# A minibinder for a DUF2541 protein, one variant at a time

The target is a DUF2541 domain-containing protein from the Vibrionaceae. Its binding site consists largely of loops, which present aliphatic side chains beside lysines, and extends onto nearby strands.

Target sequence: MRVLLTFFVIALTFSQPAFAKGWEHLAERRVTYKEDTDRVNINWFNRDIHQIRLKSKQGIINMDSITLHFRDGSKQVTNDLGILLKGKTSRAINVPRHQSRNLRRVTFKYKSVGNQKTDIAGITKRGIVEIQAKRR

Starting minibinder, 76 residues: EEFNDNDDDAANGGNDADPVDLSMEEIRAYVTYMLKEGGTSRFYQPSKQVVRALRRKGETDSPEYKILLSYLRAQQ

A model of the two together, with the target as the first chain:
């Protein structure tokens, strides 16, 4: 019993830079050159989400819209995030305080800047987007 | 050619302190895409970042730089 608890405590007490900045990784998605809808389901252990943001790890992303889906069936649409350049993060999308434990899904409509021809030529790359969350 | 850029990256929602590191090919692809889409307001903040990248590269005589400055001036 003590050995099992010690492993848990060590894993929970490790100093981690993510807690210092408050942003945590939720998911990573590869973005096509055609507009497509993608999603991230929020599991029970990712509750108390205050903010969501996207980071481009690769490529240039046209972010059309992002929808937060809440357990009460309501949703929040954001469609002004614009163009995300390589290496940059979007502005944060706020989760309302009364919904911070109710976020169940995030859906995205986005596409990579470029096309298959510019990709083959080495001019563009398909986007890789990280979805991040900040807890309260 | 004088564009007074007093912005900070916090207004774009980004947390990266470093300027965007883009190749000239990526910048050309960005400008081509912006022109294809009609230069709507969604391109304003990222275009400011690309202008800074072009200045850092010393590419202030490039067509991309001139196009972006004209766009930014028209959006103000």
């Amino acid at each position: 019993m003590r050995v099992l608890l010690t492993f848990f405590v060590i894993a929970l007490t490790f100093s981690q830079p993510a807690f210092a900045k408050g942003w945590e990784h939720l998911a990573e998605r590869r973005v096509t050159y055609k507009e497509d809808t993608d999603r991230v389901n929020i599991n029970w252990f990712n509750r108390d989400i205050h903010q969501i943001r996207l980071k481009s790890k690769q490529g240039i992303i046209n972010m059309d819209s992002i929808t937060l889906h809440f357990r009460d069936g309501s949703k929040q649409v954001t469609n002004d995030l614009g163009i995300l350049l390589k290496g940059k993060t979007s502005r944060a999308i706020n989760v309302p305080r009364h919904q911070s434990r109710n976020l169940r899904r995030v859906t995205f409509k986005y596409k990579s800047v470029g096309n298959q021809k510019t990709d083959i030529a080495g001019i563009t790359k398909r986007g890789i987007v990280e979805i991040q969350a900040k807890r309260r | 050619e004088e564009f007074n850029d007093n912005d900070d990256d916090a207004a774009n929602g980004g947390n990266d302190a470093d300027p965007v590191d883009l190749s000239m090919e990526e910048i050309r692809a960005y400008v081509t895409y912006m022109l294809k889409e009609g230069g709507t307001s969604r391109f304003y903040q990222p275009s400011k970042q690309v202008v800074r990248a072009l200045r850092r590269k010393g590419e202030t005589d490039s067509p991309e730089y001139k196009i972006l400055l004209s766009y930014l001036r028209a959006q103000q």

Binder helices 2 and 3 cover target I83 and L85, with helix 2 also reaching target N62, V113 and I123. The binder loop before these helices forms backbone hydrogen bonds to target K86, K88 and T89.

All structures and effects on binding are a model's predictions, plausible but unmeasured. Each step is compared with the reference, the best design so far, and its mutations are carried forward only if they improve on it.

## Step 1: N12->Q and D21->Q

Versus the reference, the variant with N12->Q and D21->Q is predicted to be about as good a binder. Binder N12, in helix 1, only grazes target T89, S90 and R91, while the backbone of loop residue D21 hydrogen-bonds to target K86. Neither glutamine holds a lasting contact, and binder Y30 leaves target I83. These interactions seem dispensable here. The starting design remains the reference.

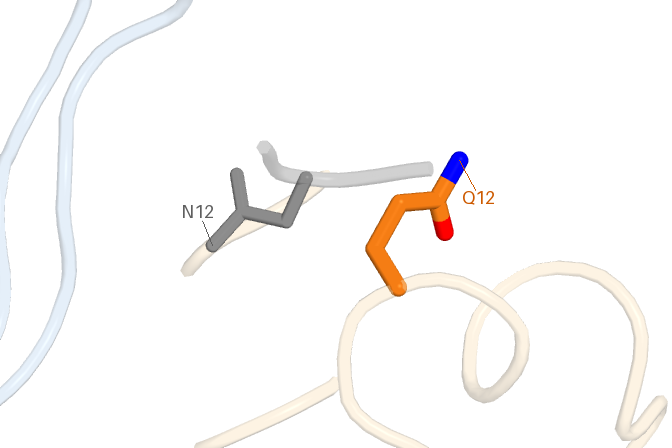
N12->Q, with the old binder overlaid on the new pose and no target residue near enough to draw; close-ups show old side chains in gray, new ones in orange and target residues in blue. Dashes in these pictures mark polar contacts in a single prediction; the text goes by what most predictions agree on, which may be fewer bonds.

## Step 2: N15->D

If N15->D is made, the variant is expected to roughly match the reference. The binder's loop asparagine has no stable partner, whereas aspartate forms a salt bridge with target R53. The attraction may do little more than repay the cost of stripping water from the charges and ordering the loop. The mutation is not kept.

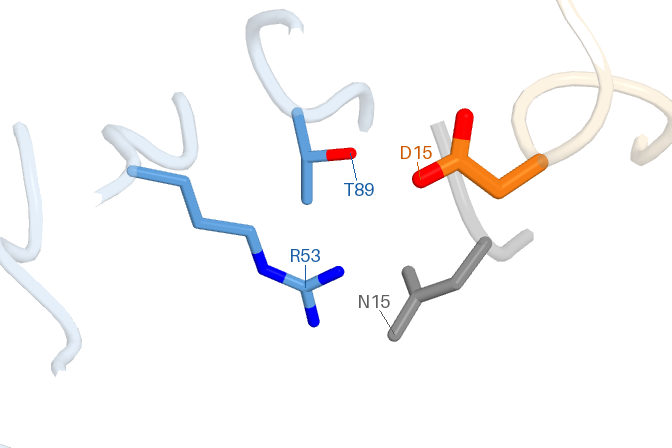
N15->D with target R53 and T89.

## Step 3: G14->Q and A29->I

Placed in the reference, G14->Q and A29->I seem favorable to predicted binding. In binder helix 2, alanine only brushes target V113, I123 and T124, while isoleucine packs against target T118, I123 and T124. In the binder loop, Q14 lightly touches target I83, T89, S90 and R91, where glycine makes no lasting contact. Filling space with a branched nonpolar side chain is the likelier explanation, though neither mutation is tested alone. Both enter the reference.

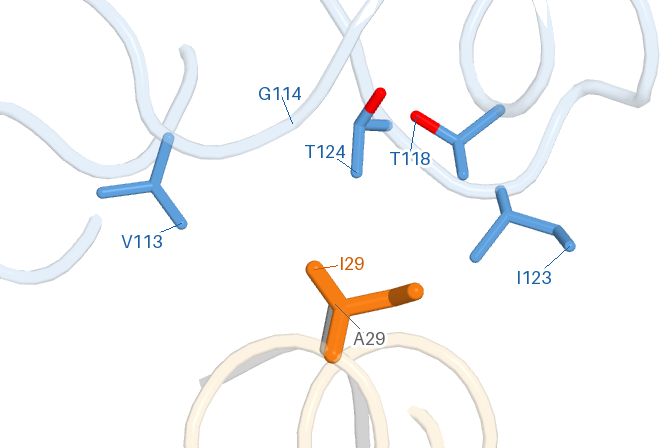
A29->I with target V113, G114, T118, I123 and T124.

## Step 4: R42->K

The model estimates that R42->K boosts binding. Arginine, in binder helix 3, hydrogen-bonds to target N62 and the backbone of M63 and rests on G82. Lysine retains the charge and the bond to N62, but trades the other contacts for packing on target I83. Its slimmer chain may fit this nonpolar surface better than a broad guanidinium group does. K42 is carried forward.

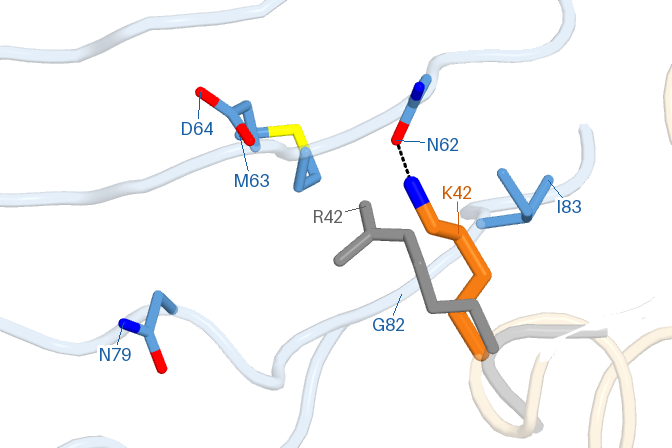
R42->K with target N62, M63, D64, N79, G82 and I83.

## Step 5: Y30->F and K42->R

With Y30->F and K42->R in place, the modelled binder falls far short of the reference. In binder helix 2, F30 keeps tyrosine's contact with target L85 and adds I83. Binder R42 leaves I83 for its earlier contacts, and binder D21 loses its backbone bond to target K86. Reversing step 4 presumably explains part of the decline. Its size suggests that the tyrosine hydroxyl also matters, though the contacts do not show why. Neither mutation is kept.

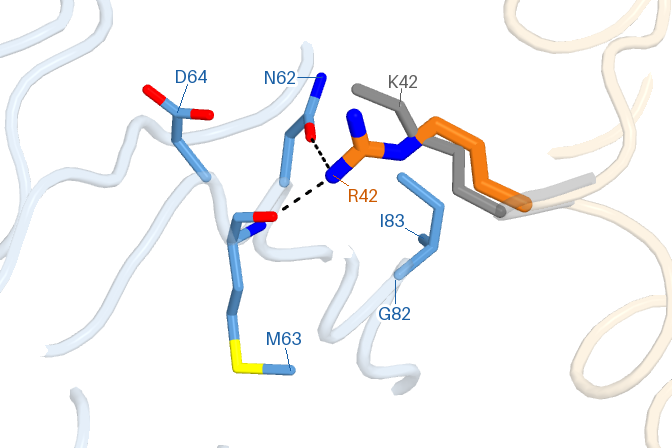
K42->R with target N62, M63, D64, G82 and I83.

## Step 6: V20->D

Versus the reference, the V20->D variant is predicted to be the weaker binder. Valine holds the binder loop against target L85. Aspartate finds no steady partner, and the backbone bond from binder D18 to target K88 also disappears. A carboxylate is poorly suited to a leucine surface, and losing this nonpolar anchor probably loosens the adjoining loop. V20 stays.

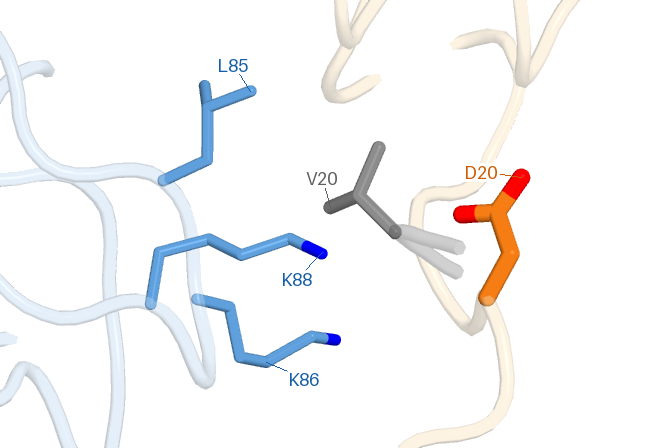
V20->D with target L85, K86 and K88.

## Step 7: D18->N and E25->F

If D18->N and E25->F are made, the reference is expected to remain the better binder. Binder N18 preserves the loop's backbone bond to target K88, but lacks the negative charge that could complement that lysine. In binder helix 2, phenylalanine only skims target I123, against which glutamate packs, so a more hydrophobic residue brings no closer fit. Binder K42 also loses its hydrogen bond to target N62. Either mutation could be responsible, and both are dropped.

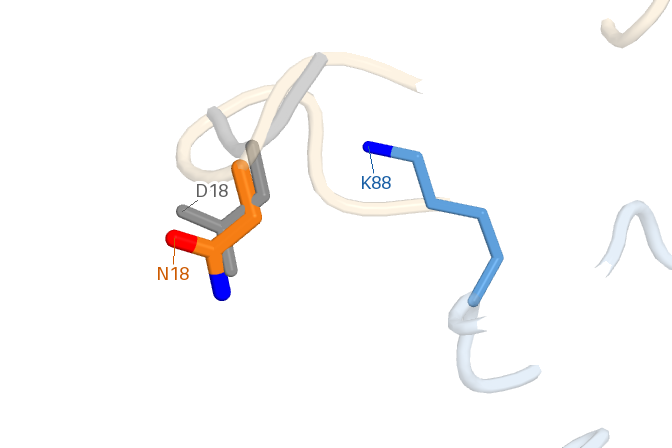
D18->N with target K88.

## Step 8: F43->D

Placed in the reference, F43->D seems highly unfavorable to predicted binding. Phenylalanine in binder helix 3 lies against target I83. With aspartate, the model cannot place the binder reliably, so the new contacts are unknown. Exchanging an aromatic ring for a small charged group probably removes hydrophobic packing central to the interface. F43 is retained.

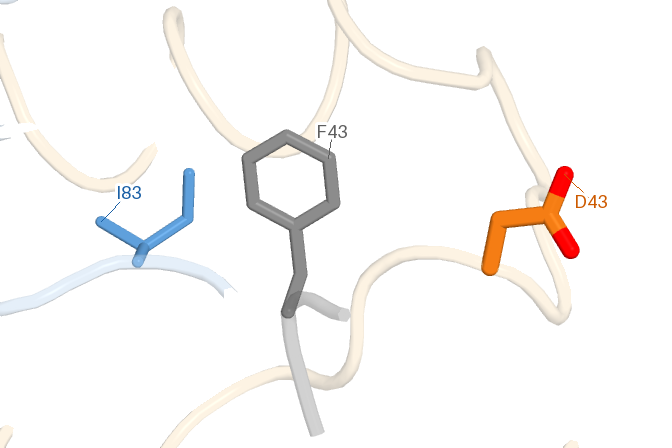
F43->D, overlaid on the earlier pose, with target I83.

## Step 9: N15->D and E25->D

The model estimates that N15->D with E25->D leaves binding essentially unchanged. In this reference binder N15 hydrogen-bonds to target T89; aspartate merely grazes target K88, without the salt bridge of step 2. The shorter binder D25 withdraws to the edge of target I123, while binder E26 and Y33 gain packing on target K86 and K111, respectively. The losses may be minor or offset by these gains. The reference stands.

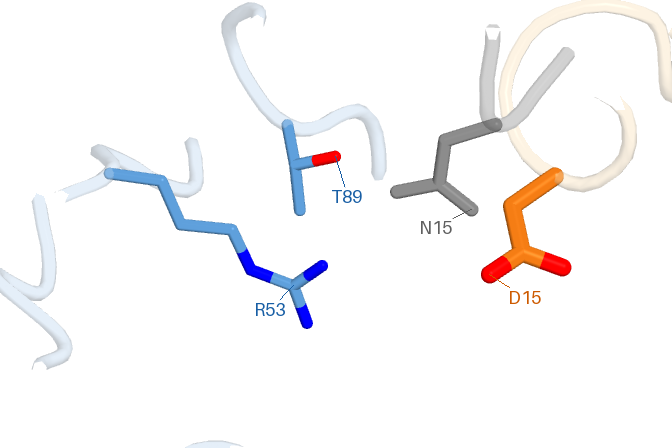
N15->D with target R53 and T89.

## Step 10: Y33->F and K42->R

With Y33->F and K42->R in place, the modelled binder underperforms the reference. Tyrosine in binder helix 2 hydrogen-bonds to target N62 and packs against N62 and V113. Phenylalanine forfeits the bond but extends the packing to target I83 and K111. Binder R42 again trades target I83 for M63 and G82, the pose shifts, and binder E26 settles against target K86. Arginine alone could explain the decline, leaving the value of the hydroxyl uncertain. Neither mutation is kept.

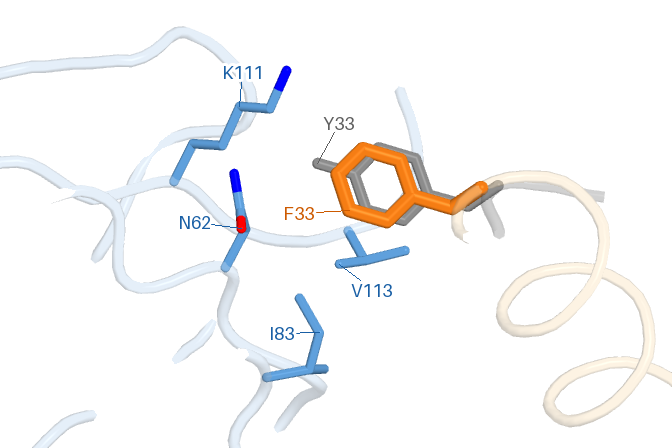
Y33->F with target N62, I83, K111 and V113.

## Step 11: Q49->R

Versus the reference, the Q49->R variant is predicted to bind more weakly. Glutamine in binder helix 3 rests on target L85. Arginine keeps that contact and also reaches target K88, bringing positive charges close together. Their repulsion plausibly outweighs the added packing, and Q49 stays.

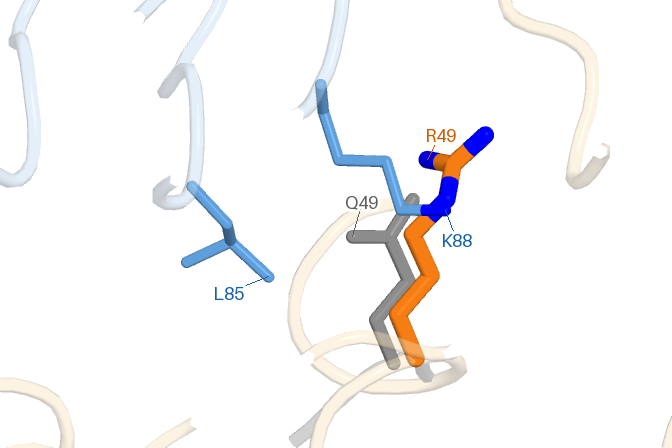
Q49->R with target L85 and K88.

## Step 12: I29->S and K42->H

If I29->S and K42->H are made, the reference is expected to be the better binder by far. Binder I29 and K42 ordinarily pack against target T124 and I83, respectively, with the lysine also bonding to target N62. The variant has no dependable pose. Serine lacks isoleucine's nonpolar bulk, and histidine lacks lysine's reach and most of its charge, so either could contribute. Both are discarded.

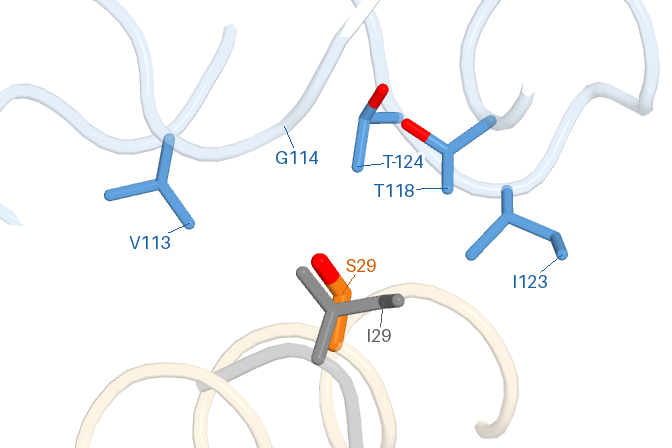
I29->S with target V113, G114, T118, I123 and T124.

## Step 13: F43->I

Placed in the reference, F43->I seems strongly detrimental to predicted binding. Isoleucine still meets target I83, but the binder shifts. Its Y33 moves onto I83, while its K42 leaves target N62 and I83 for G82 and the backbone of N79. Taken with step 8, this suggests that hydrophobicity is not enough, and that the ring's size and flat shape help seat the binder. F43 stays.

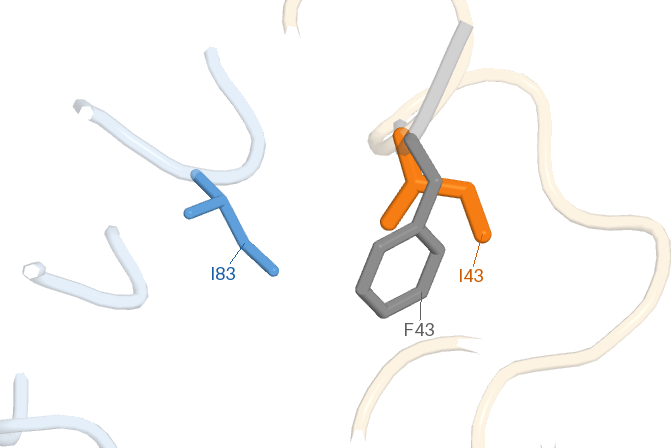
F43->I with target I83.

## Step 14: V20->K and K42->S

The model estimates that V20->K with K42->S greatly diminishes binding. No reliable bound arrangement emerges. Lysine puts a charge where binder V20 meets target L85, near the target's own lysines, and serine is probably too short to reproduce binder K42's contacts with target N62 and I83. Their separate costs are unknown, and neither is kept.

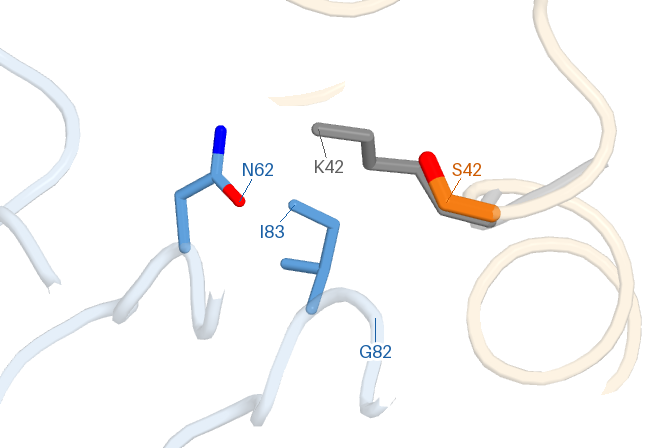
K42->S with target N62, G82 and I83.

## Step 15: E26->Q

With E26->Q in place, the binder is predicted to underperform the reference. Glutamate in binder helix 2 forms a salt bridge with target K86. Glutamine instead packs against target I123 and bonds to its backbone. Binder D21 and L22 lose hold of target K86, and binder V50 leaves target L85, although binder K42 gains contacts with target G82 and the I83 backbone. Since the two side chains are similar in size, the charge probably secures this region. E26 is retained.

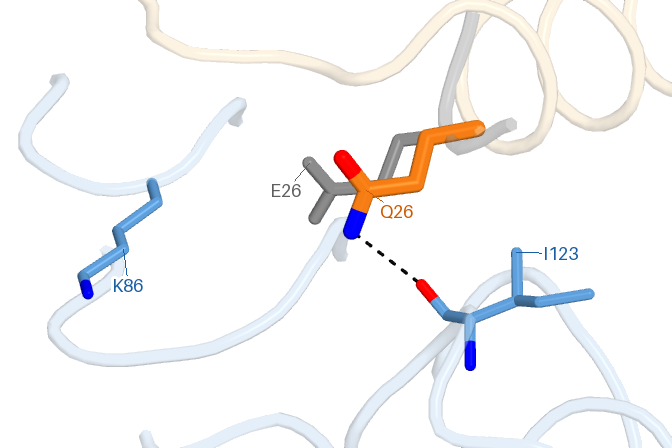
E26->Q with target K86 and I123.

## Step 16: P46->Y and Q49->Y

Versus the reference, the variant with P46->Y and Q49->Y is predicted to be a much weaker binder. In binder helix 3, P46 fits against target I83 and L85, and Q49 against L85. The double mutant cannot be placed with confidence. Bulky rings on successive turns may crowd this close-fitting face, though one alone might be responsible. Both are dropped.

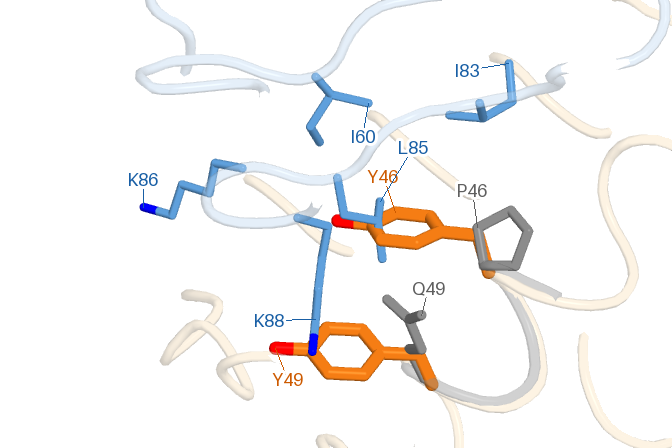
P46->Y and Q49->Y, overlaid on the earlier pose, with target I60, I83, L85, K86 and K88.

## Step 17: D18->E and V50->I

If D18->E and V50->I are made, the variant is expected to outperform the reference. Each adds a carbon and preserves a contact: binder E18 keeps the loop's backbone bond to target K88, and binder I50, in helix 3, stays on target L85. The pose shifts, bringing binder L22 against target I60. Binder K42 exchanges its hydrogen bond to target N62 for packing on G82 and a backbone-to-backbone bond with I83. The gain may come from this reseating, but cannot be assigned to either mutation. Both are kept.

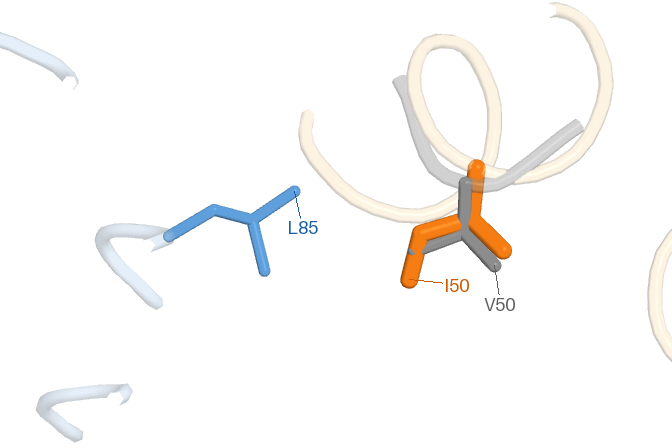
V50->I with target L85, the old binder overlaid on the new pose.

## The resulting design

The best design overall is that of step 17, which carries G14->Q, D18->E, A29->I, R42->K and V50->I. It is predicted to bind far better than the start, with a confidently modelled interface.

Final sequence: EEFNDNDDDAANGQNDAEPVDLSMEEIRIYVTYMLKEGGTSKFYQPSKQIVRALRRKGETDSPEYKILLSYLRAQQ

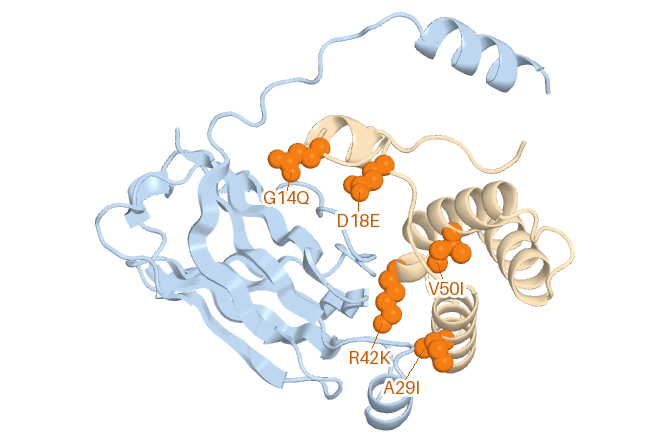
The final complex, with the target in pale blue, the binder in pale orange and side chains that differ from the start as orange spheres.

## What the target asks of a binder

The predictions favor close, largely nonpolar cover over target I83 and L85. On the binder, this means an aromatic F43, a compact P46, and aliphatic side chains at 20 and 50, supported by Y30 and an uncharged Q49. Lysine is preferred to arginine at binder position 42. Along helix 2, the favored design sets I29 against target T118 and T124 and keeps Y33 on target N62 and V113.

Charge appears to help only in particular places. The predictions favor binder E26 opposite target K86, and the best design keeps an acid at 18 near target K88, but an acid at 15 adds nothing evident. They argue against aspartate at binder positions 20 or 43, isoleucine in place of the ring at 43, and arginine at 49. On the weaker evidence of paired mutations, they also disfavor lysine at 20, serine at 29, phenylalanine at 30, shorter side chains at 42, and bulky rings at 46 and 49.